Client: The target is Exosporium protein C from Paenibacillus: MTQVVDFSKSSISSFSQTISVPVLGAPSSNTLTQFGLATAQGGSVLLNASVGVQTTLGSPDLLFTILRGAAAIFSIRASALNAGQFDPISFSYVDSNVPAGYFAYTLTVSIVNNAALNSANLVGPVDFSGLSLV

The starting design is a 71-residue minibinder: GETLTVNYYSPSKRGTNPAPEGLTLTLEQLRRFVALMHEWFDENGRDENGNPISYEQRRAAVEAVAERVRQ

The predicted pose of the binder on its target:
Amino acid sequence: MTQVVDFSKSSISSFSQTISVPVLGAPSSNTLTQFGLATAQGGSVLLNASVGVQTTLGSPDLLFTILRGAAAIFSIRASALNAGQFDPISFSYVDSNVPAGYFAYTLTVSIVNNAALNSANLVGPVDFSGLSLV
Amino acid sequence: GETLTVNYYSPSKRGTNPAPEGLTLTLEQLRRFVALMHEWFDENGRDENGNPISYEQRRAAVEAVAERVRQ
Repeated sequence: MTQVVDFSKSSISSFSQTISVPVLGAPSSNTLTQFGLATAQGGSVLLNASVGVQTTLGSPDLLFTILRGAAAIFSIRASALNAGQFDPISFSYVDSNVPAGYFAYTLTVSIVNNAALNSANLVGPVDFSGLSLV
Repeated sequence: GETLTVNYYSPSKRGTNPAPEGLTLTLEQLRRFVALMHEWFDENGRDENGNPISYEQRRAAVEAVAERVRQ
């Protein structure tokens, strides 16, 4: 029997082309959004994210990272191919066997392949949610 | 870097609150719960000044939607 401990969501935009924020090059990163979520000891958190980006130069590789508190718990790399292209980046992750508490879940992004030659803008959506189960 | 943050956590405040009870739902109720919570957050996740709602308001909404889907 599964129990819902908590649910939280943080959204900057549900629609594309409603923002225009340059993605920073590693080692810098953008903090896209964040929410707080209550967890139960040994529980699981289902995380979902949708981020719209547009390539402005080269072929940027974007590294998305999720943190629970200060700990990086997940990352995924997405490669854009053409300037002008819009890329919808959506992913999910289950944060398993979590400690009990109330944690910030943070979503970040960075360009990891020579940001002088590869660039992108965050254009929306930016949507990030968590479902805490035990 | 530039950051847009909606933060629903306050660790110092949470250190004295009891842990929330789990809310038992069937799979069908869970699907409805998740859909209703997304809709609720889209309408109510921020106050009139764009600030995130309090932990207590959010928790009250979680419990209310869970009860609604159990009916």

Where does it sit?

Consultant: Mostly on the target's N-terminal stretch. A short binder strand pairs with target V4, the first helix covers target F7 and K9, and the second helix brings two arginines to target D6. These structures and every binding outcome here are computed predictions, not measurements.

Client: Indicate whether T24→P in the binder raises, lowers, or preserves binding.

Consultant: It raises predicted binding, making this variant the current lead. In the binder's strand, T24 touches target M1 and hydrogen-bonds to target Q3. Proline keeps only the M1 contact, but its ring may hold the backbone in a shape suited to pairing.

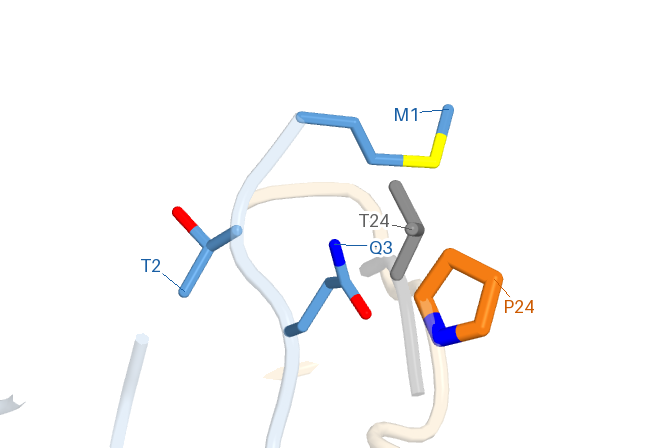
T24→P beside target M1, T2 and Q3, with the old side chain gray, the new one orange and target residues blue. Each close-up shows one of several predicted models, with close polar atoms joined by dashes; the text goes by what most predictions agree on, which may be fewer bonds.

Client: With F33→M and Y55→M, would the binder lose grip?

Consultant: Yes, its predicted grip loosens greatly, and no reliable pose emerges. In the lead, first-helix F33 rests against target V4 and F7, and second-helix Y55 against target Y102. Flexible methionines may replace those flat rings poorly, though neither change is tested alone.

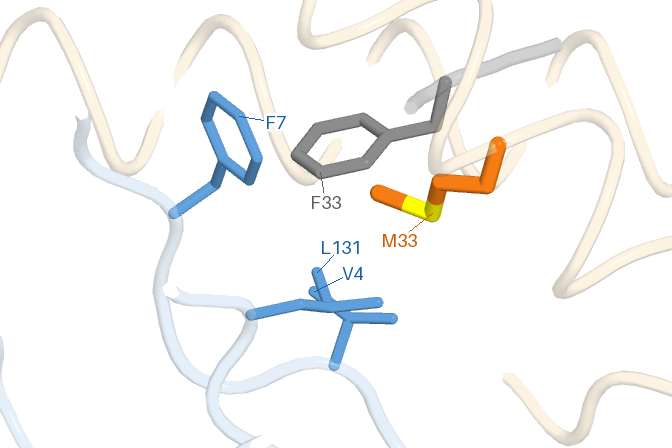
F33→M beside target V4, F7 and L131.

Client: Do L4→Q and P24→I leave binding unchanged?

Consultant: Yes, about unchanged in the prediction, so the lead stays. Loop residue L4 touches target V21 and L32, whereas glutamine finds no steady partner. Isoleucine keeps target M1 and adds Q3, which might offset that loss.

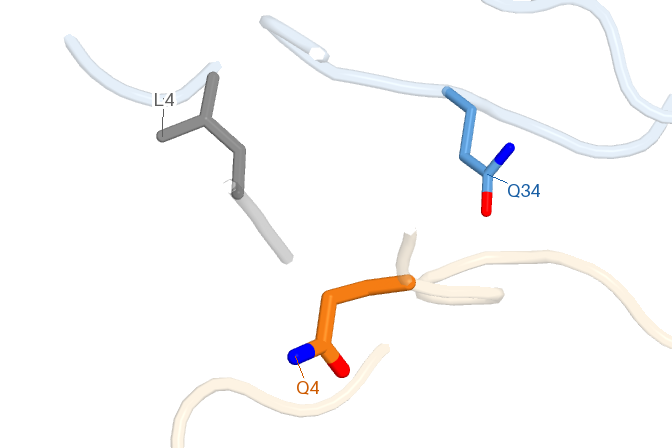
L4→Q near target Q34, with the old binder overlaid on the new pose.

Client: Tell me whether Y8→F affects binding.

Consultant: It doesn't appear to in the model. This loop tyrosine contacts target Q34, F35 and A104, while phenylalanine contacts target F103 and A104. The hydroxyl seems dispensable, but the lead keeps it.

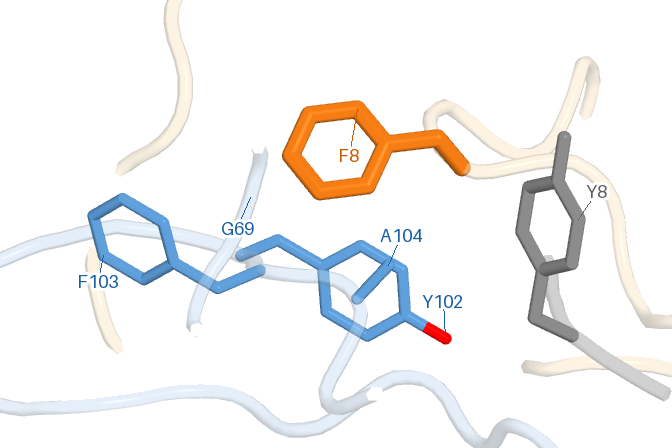
Y8→F near target Y102, F103 and A104, with the old binder overlaid on the new pose.

Client: Describe how the variant with E2→D and R59→L binds compared with the current lead.

Consultant: It is predicted to bind far more weakly, with no dependable placement. Loop residue E2 has no steady contact, but second-helix R59 forms a salt bridge with target D6 and hydrogen-bonds to the backbone of target V5. Leucine can do neither, making it the likelier, though unproven, cause.

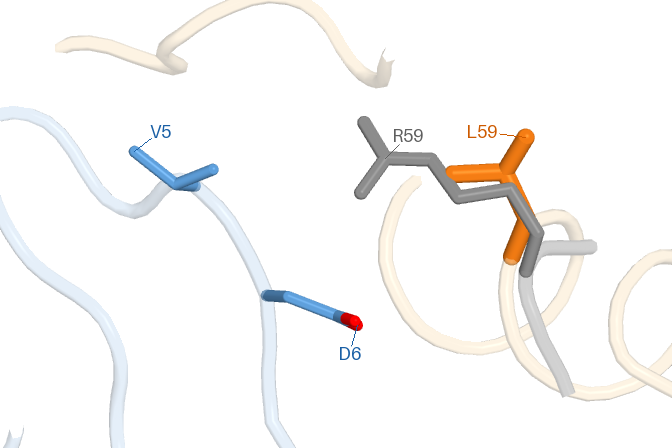
R59→L beside target V5 and D6.

Client: Do E2→F and P24→L raise, lower, or preserve binding?

Consultant: They lower predicted binding. Phenylalanine only grazes target V21, and leucine touches target M1 as proline does. Nearby loop contacts shift, with binder V6 losing target Q34. Lost proline rigidity is a doubtful explanation by itself, since the variant with isoleucine there holds level.

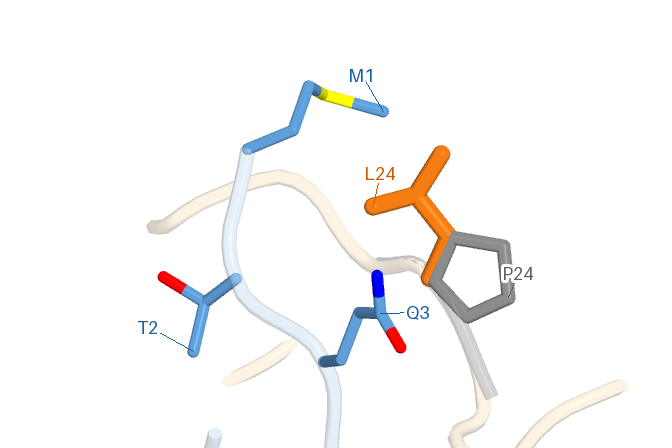
P24→L beside target M1, T2 and Q3.

Client: If the G22→P variant were made, would it lose grip?

Consultant: No, its grip is expected to tighten, and it becomes the current lead, retaining P24. Glycine, just before the binder's strand, only brushes target Q3, V4 and V5. Proline settles against target Q3 and V134, adding nonpolar surface and probably steadying the loop.

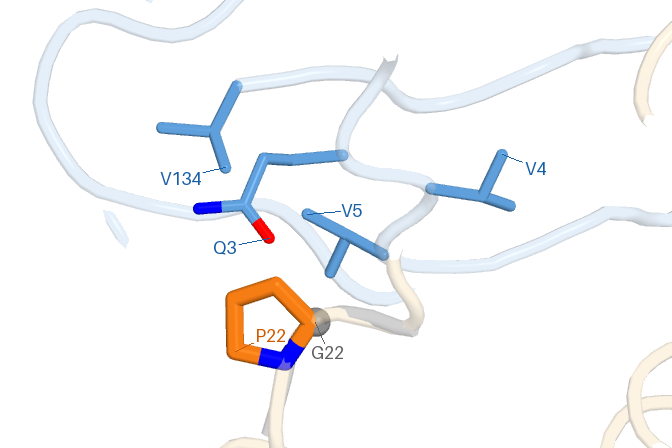
G22→P beside target Q3, V4, V5 and V134.

Client: Does H38→N leave binding unchanged?

Consultant: No, predicted binding goes down. First-helix H38 lies against target F7 and K9 and hydrogen-bonds to K9. Asparagine keeps the bond but loses the packing, and binder D42 loses its salt bridge to target K9. The hydrogen bond alone seems insufficient.

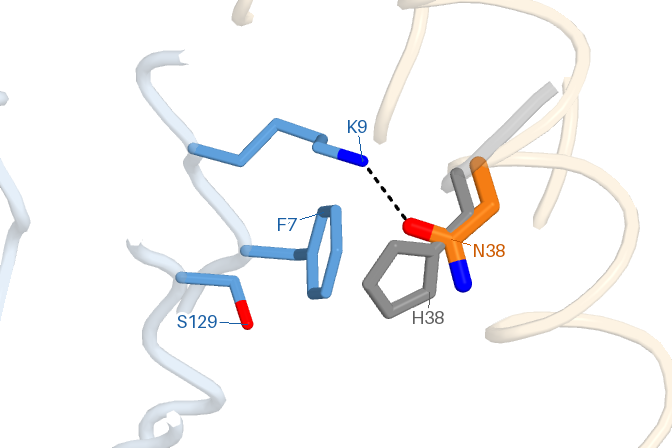
H38→N beside target F7, K9 and S129.

Client: Tell me whether S12→E affects binding.

Consultant: It doesn't appear to in the prediction, and the lead keeps serine. Neither side chain makes steady target contact from this loop, so the added charge presumably has little to act on.

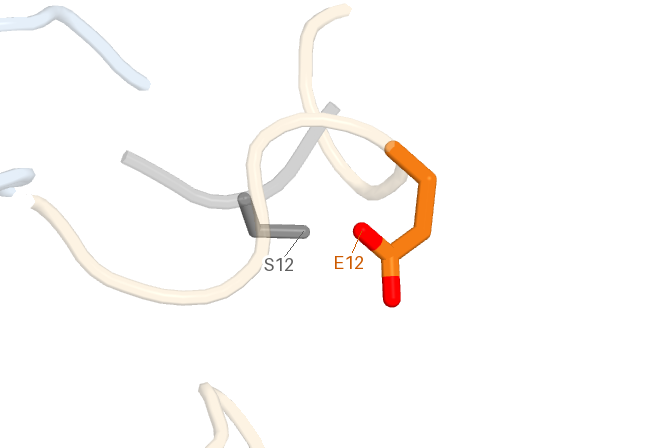
S12→E, with the old binder overlaid on the new pose and no target residue close enough to draw.

Client: How does the variant with L23→E and M37→V compare with the current lead?

Consultant: Its modelled binding is far weaker. Strand position 23 keeps its backbone hydrogen bond to target V4, and helix position 37 still touches target F7, but binder Y8 loses target Q34 and binder V34 loses target L131. A charge beside nonpolar V4 could be costly, as could a shorter, branched residue in the helix. The contacts don't settle which.

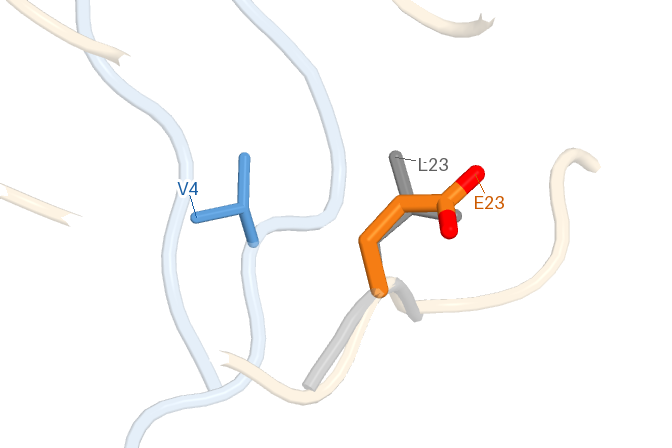
L23→E beside target V4.

Client: Indicate whether Y9→F raises, lowers, or preserves binding.

Consultant: It roughly preserves predicted binding. The loop tyrosine skims target Q34, while phenylalanine leans on target Y102. That aromatic contact brings no clear gain, so the change isn't carried forward.

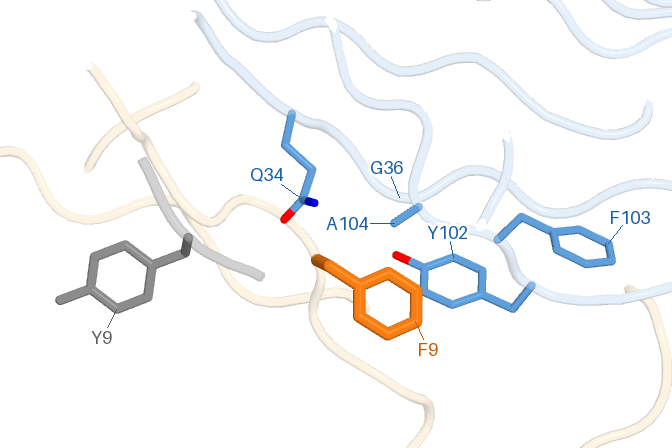
Y9→F near target Q34, G36 and Y102, with the old binder overlaid on the new pose.

Client: Would the H38→S variant lose grip?

Consultant: Yes, its computed grip loosens. Like asparagine, serine hydrogen-bonds to target K9 but lacks histidine's packing against target F7 and K9, again suggesting that the ring's bulk matters.

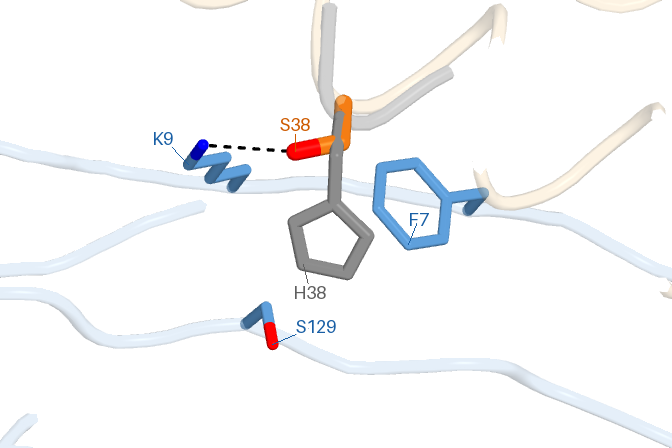
H38→S beside target F7, K9 and S129.

Client: Does H38→F leave binding unchanged?

Consultant: No, predicted binding drops sharply, leaving no trustworthy pose. Phenylalanine offers a ring, but is larger and cannot make histidine's hydrogen bond to target K9. Taken with asparagine and serine, this suggests the site favors a compact ring that is also polar.

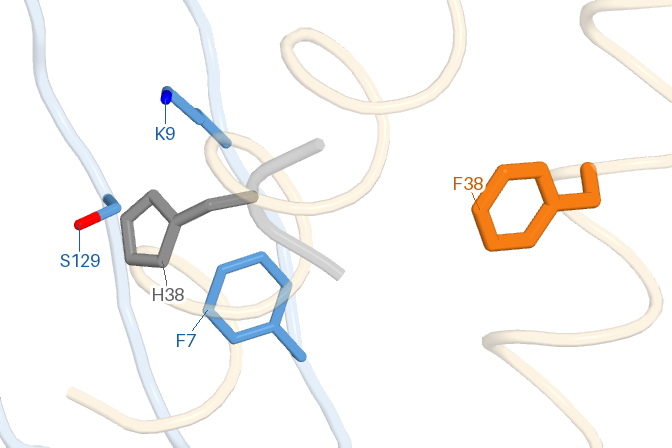
H38→F near target F7, K9 and S129, with the variant overlaid on the earlier pose.

Client: Tell me whether R58→I with R59→M affects binding.

Consultant: It seems to: predicted binding weakens greatly, and the binder sits differently. In the lead, both second-helix arginines form salt bridges with target D6 and hydrogen-bond to the target backbone, R58 at F7 and R59 at V5. Isoleucine instead meets target Y102 and A104, and methionine has no steady partner. Removing both charges may release this helix's anchor.

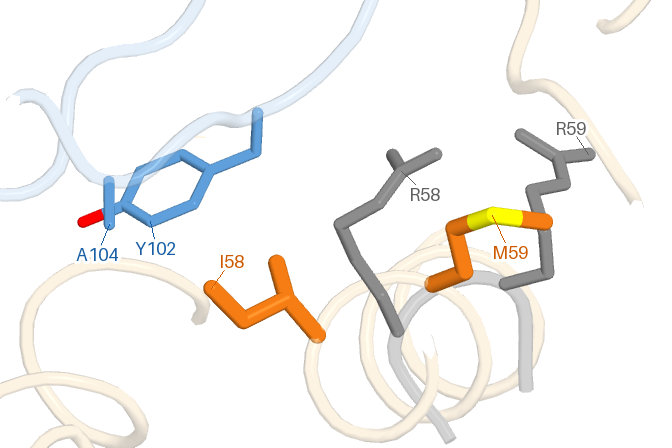
R58→I and R59→M near target Y102 and A104, with the old binder overlaid on the new pose.

Client: Describe how the variant with F33→W and V62→P compares with the current lead.

Consultant: It is expected to bind far more weakly, and its placement is uncertain. Tryptophan may crowd the space F33 fills against target V4 and F7. Binder V62 scarcely reaches target D6 and F7, but proline there could distort the second helix. Either change might be responsible.

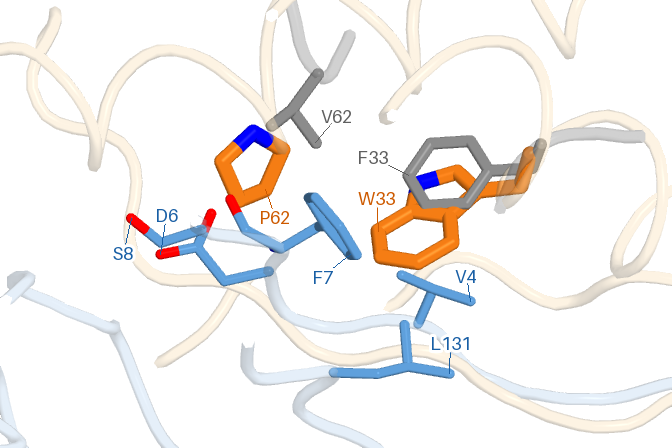
F33→W and V62→P near target V4, D6 and F7, with the variant overlaid on the earlier pose.

Client: Do V6→D and R58→A raise, lower, or preserve binding?

Consultant: They raise predicted binding, and this variant becomes the current lead. The contacts don't explain why. Loop position 6 gives up target I12, helix position 58 gives up target D6, F7 and S8, and neither new residue finds a steady partner. Binder R59 still bridges to target D6, which may suffice, and alanine suits helices, but neither change can take the credit alone.

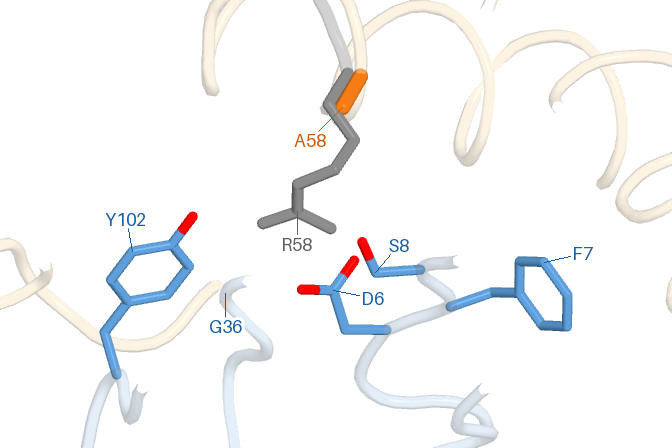
R58→A near target D6, F7, S8 and Y102.

Client: Which design ranks best overall?

Consultant: The one carrying V6→D, G22→P, T24→P and R58→A, predicted to bind far better than the start: GETLTDNYYSPSKRGTNPAPEPLPLTLEQLRRFVALMHEWFDENGRDENGNPISYEQARAAVEAVAERVRQ

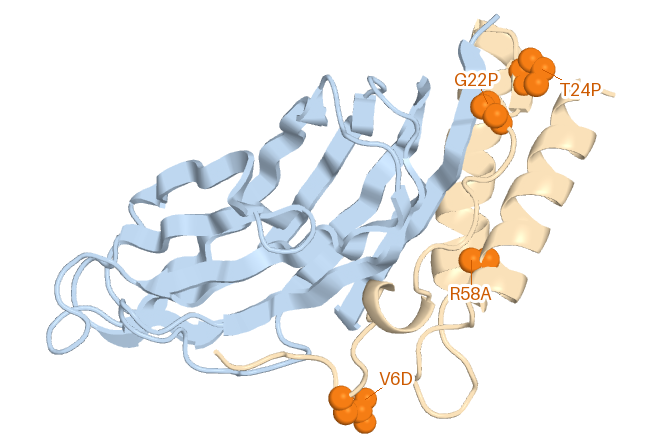
The whole final complex, with the target pale blue, the binder pale orange and side chains that differ from the start as orange spheres.

Client: What does this target want from a binder?

Consultant: The predictions favor a short strand whose L23 and L25 pair with the backbone of target V4 and T2, with prolines at binder positions 22 and 24. On the first helix, they favor nonpolar F33, M37 and F41 around target F7, and a histidine at 38 that both packs and hydrogen-bonds to target K9, with binder D42 supplying an opposite charge. On the second, they favor keeping R59 facing target D6, while position 58 can be small, at least alongside V6→D.

Binder loop positions 8, 9 and 12 tolerate the changes tried, without gain. Avoid replacing H38 with a small polar residue or a purely nonpolar ring. On the less certain evidence of paired changes, the predictions also disfavor a nonpolar residue at 59, replacing F33, proline within the second helix, and a charge at 23 combined with a shorter side chain at 37.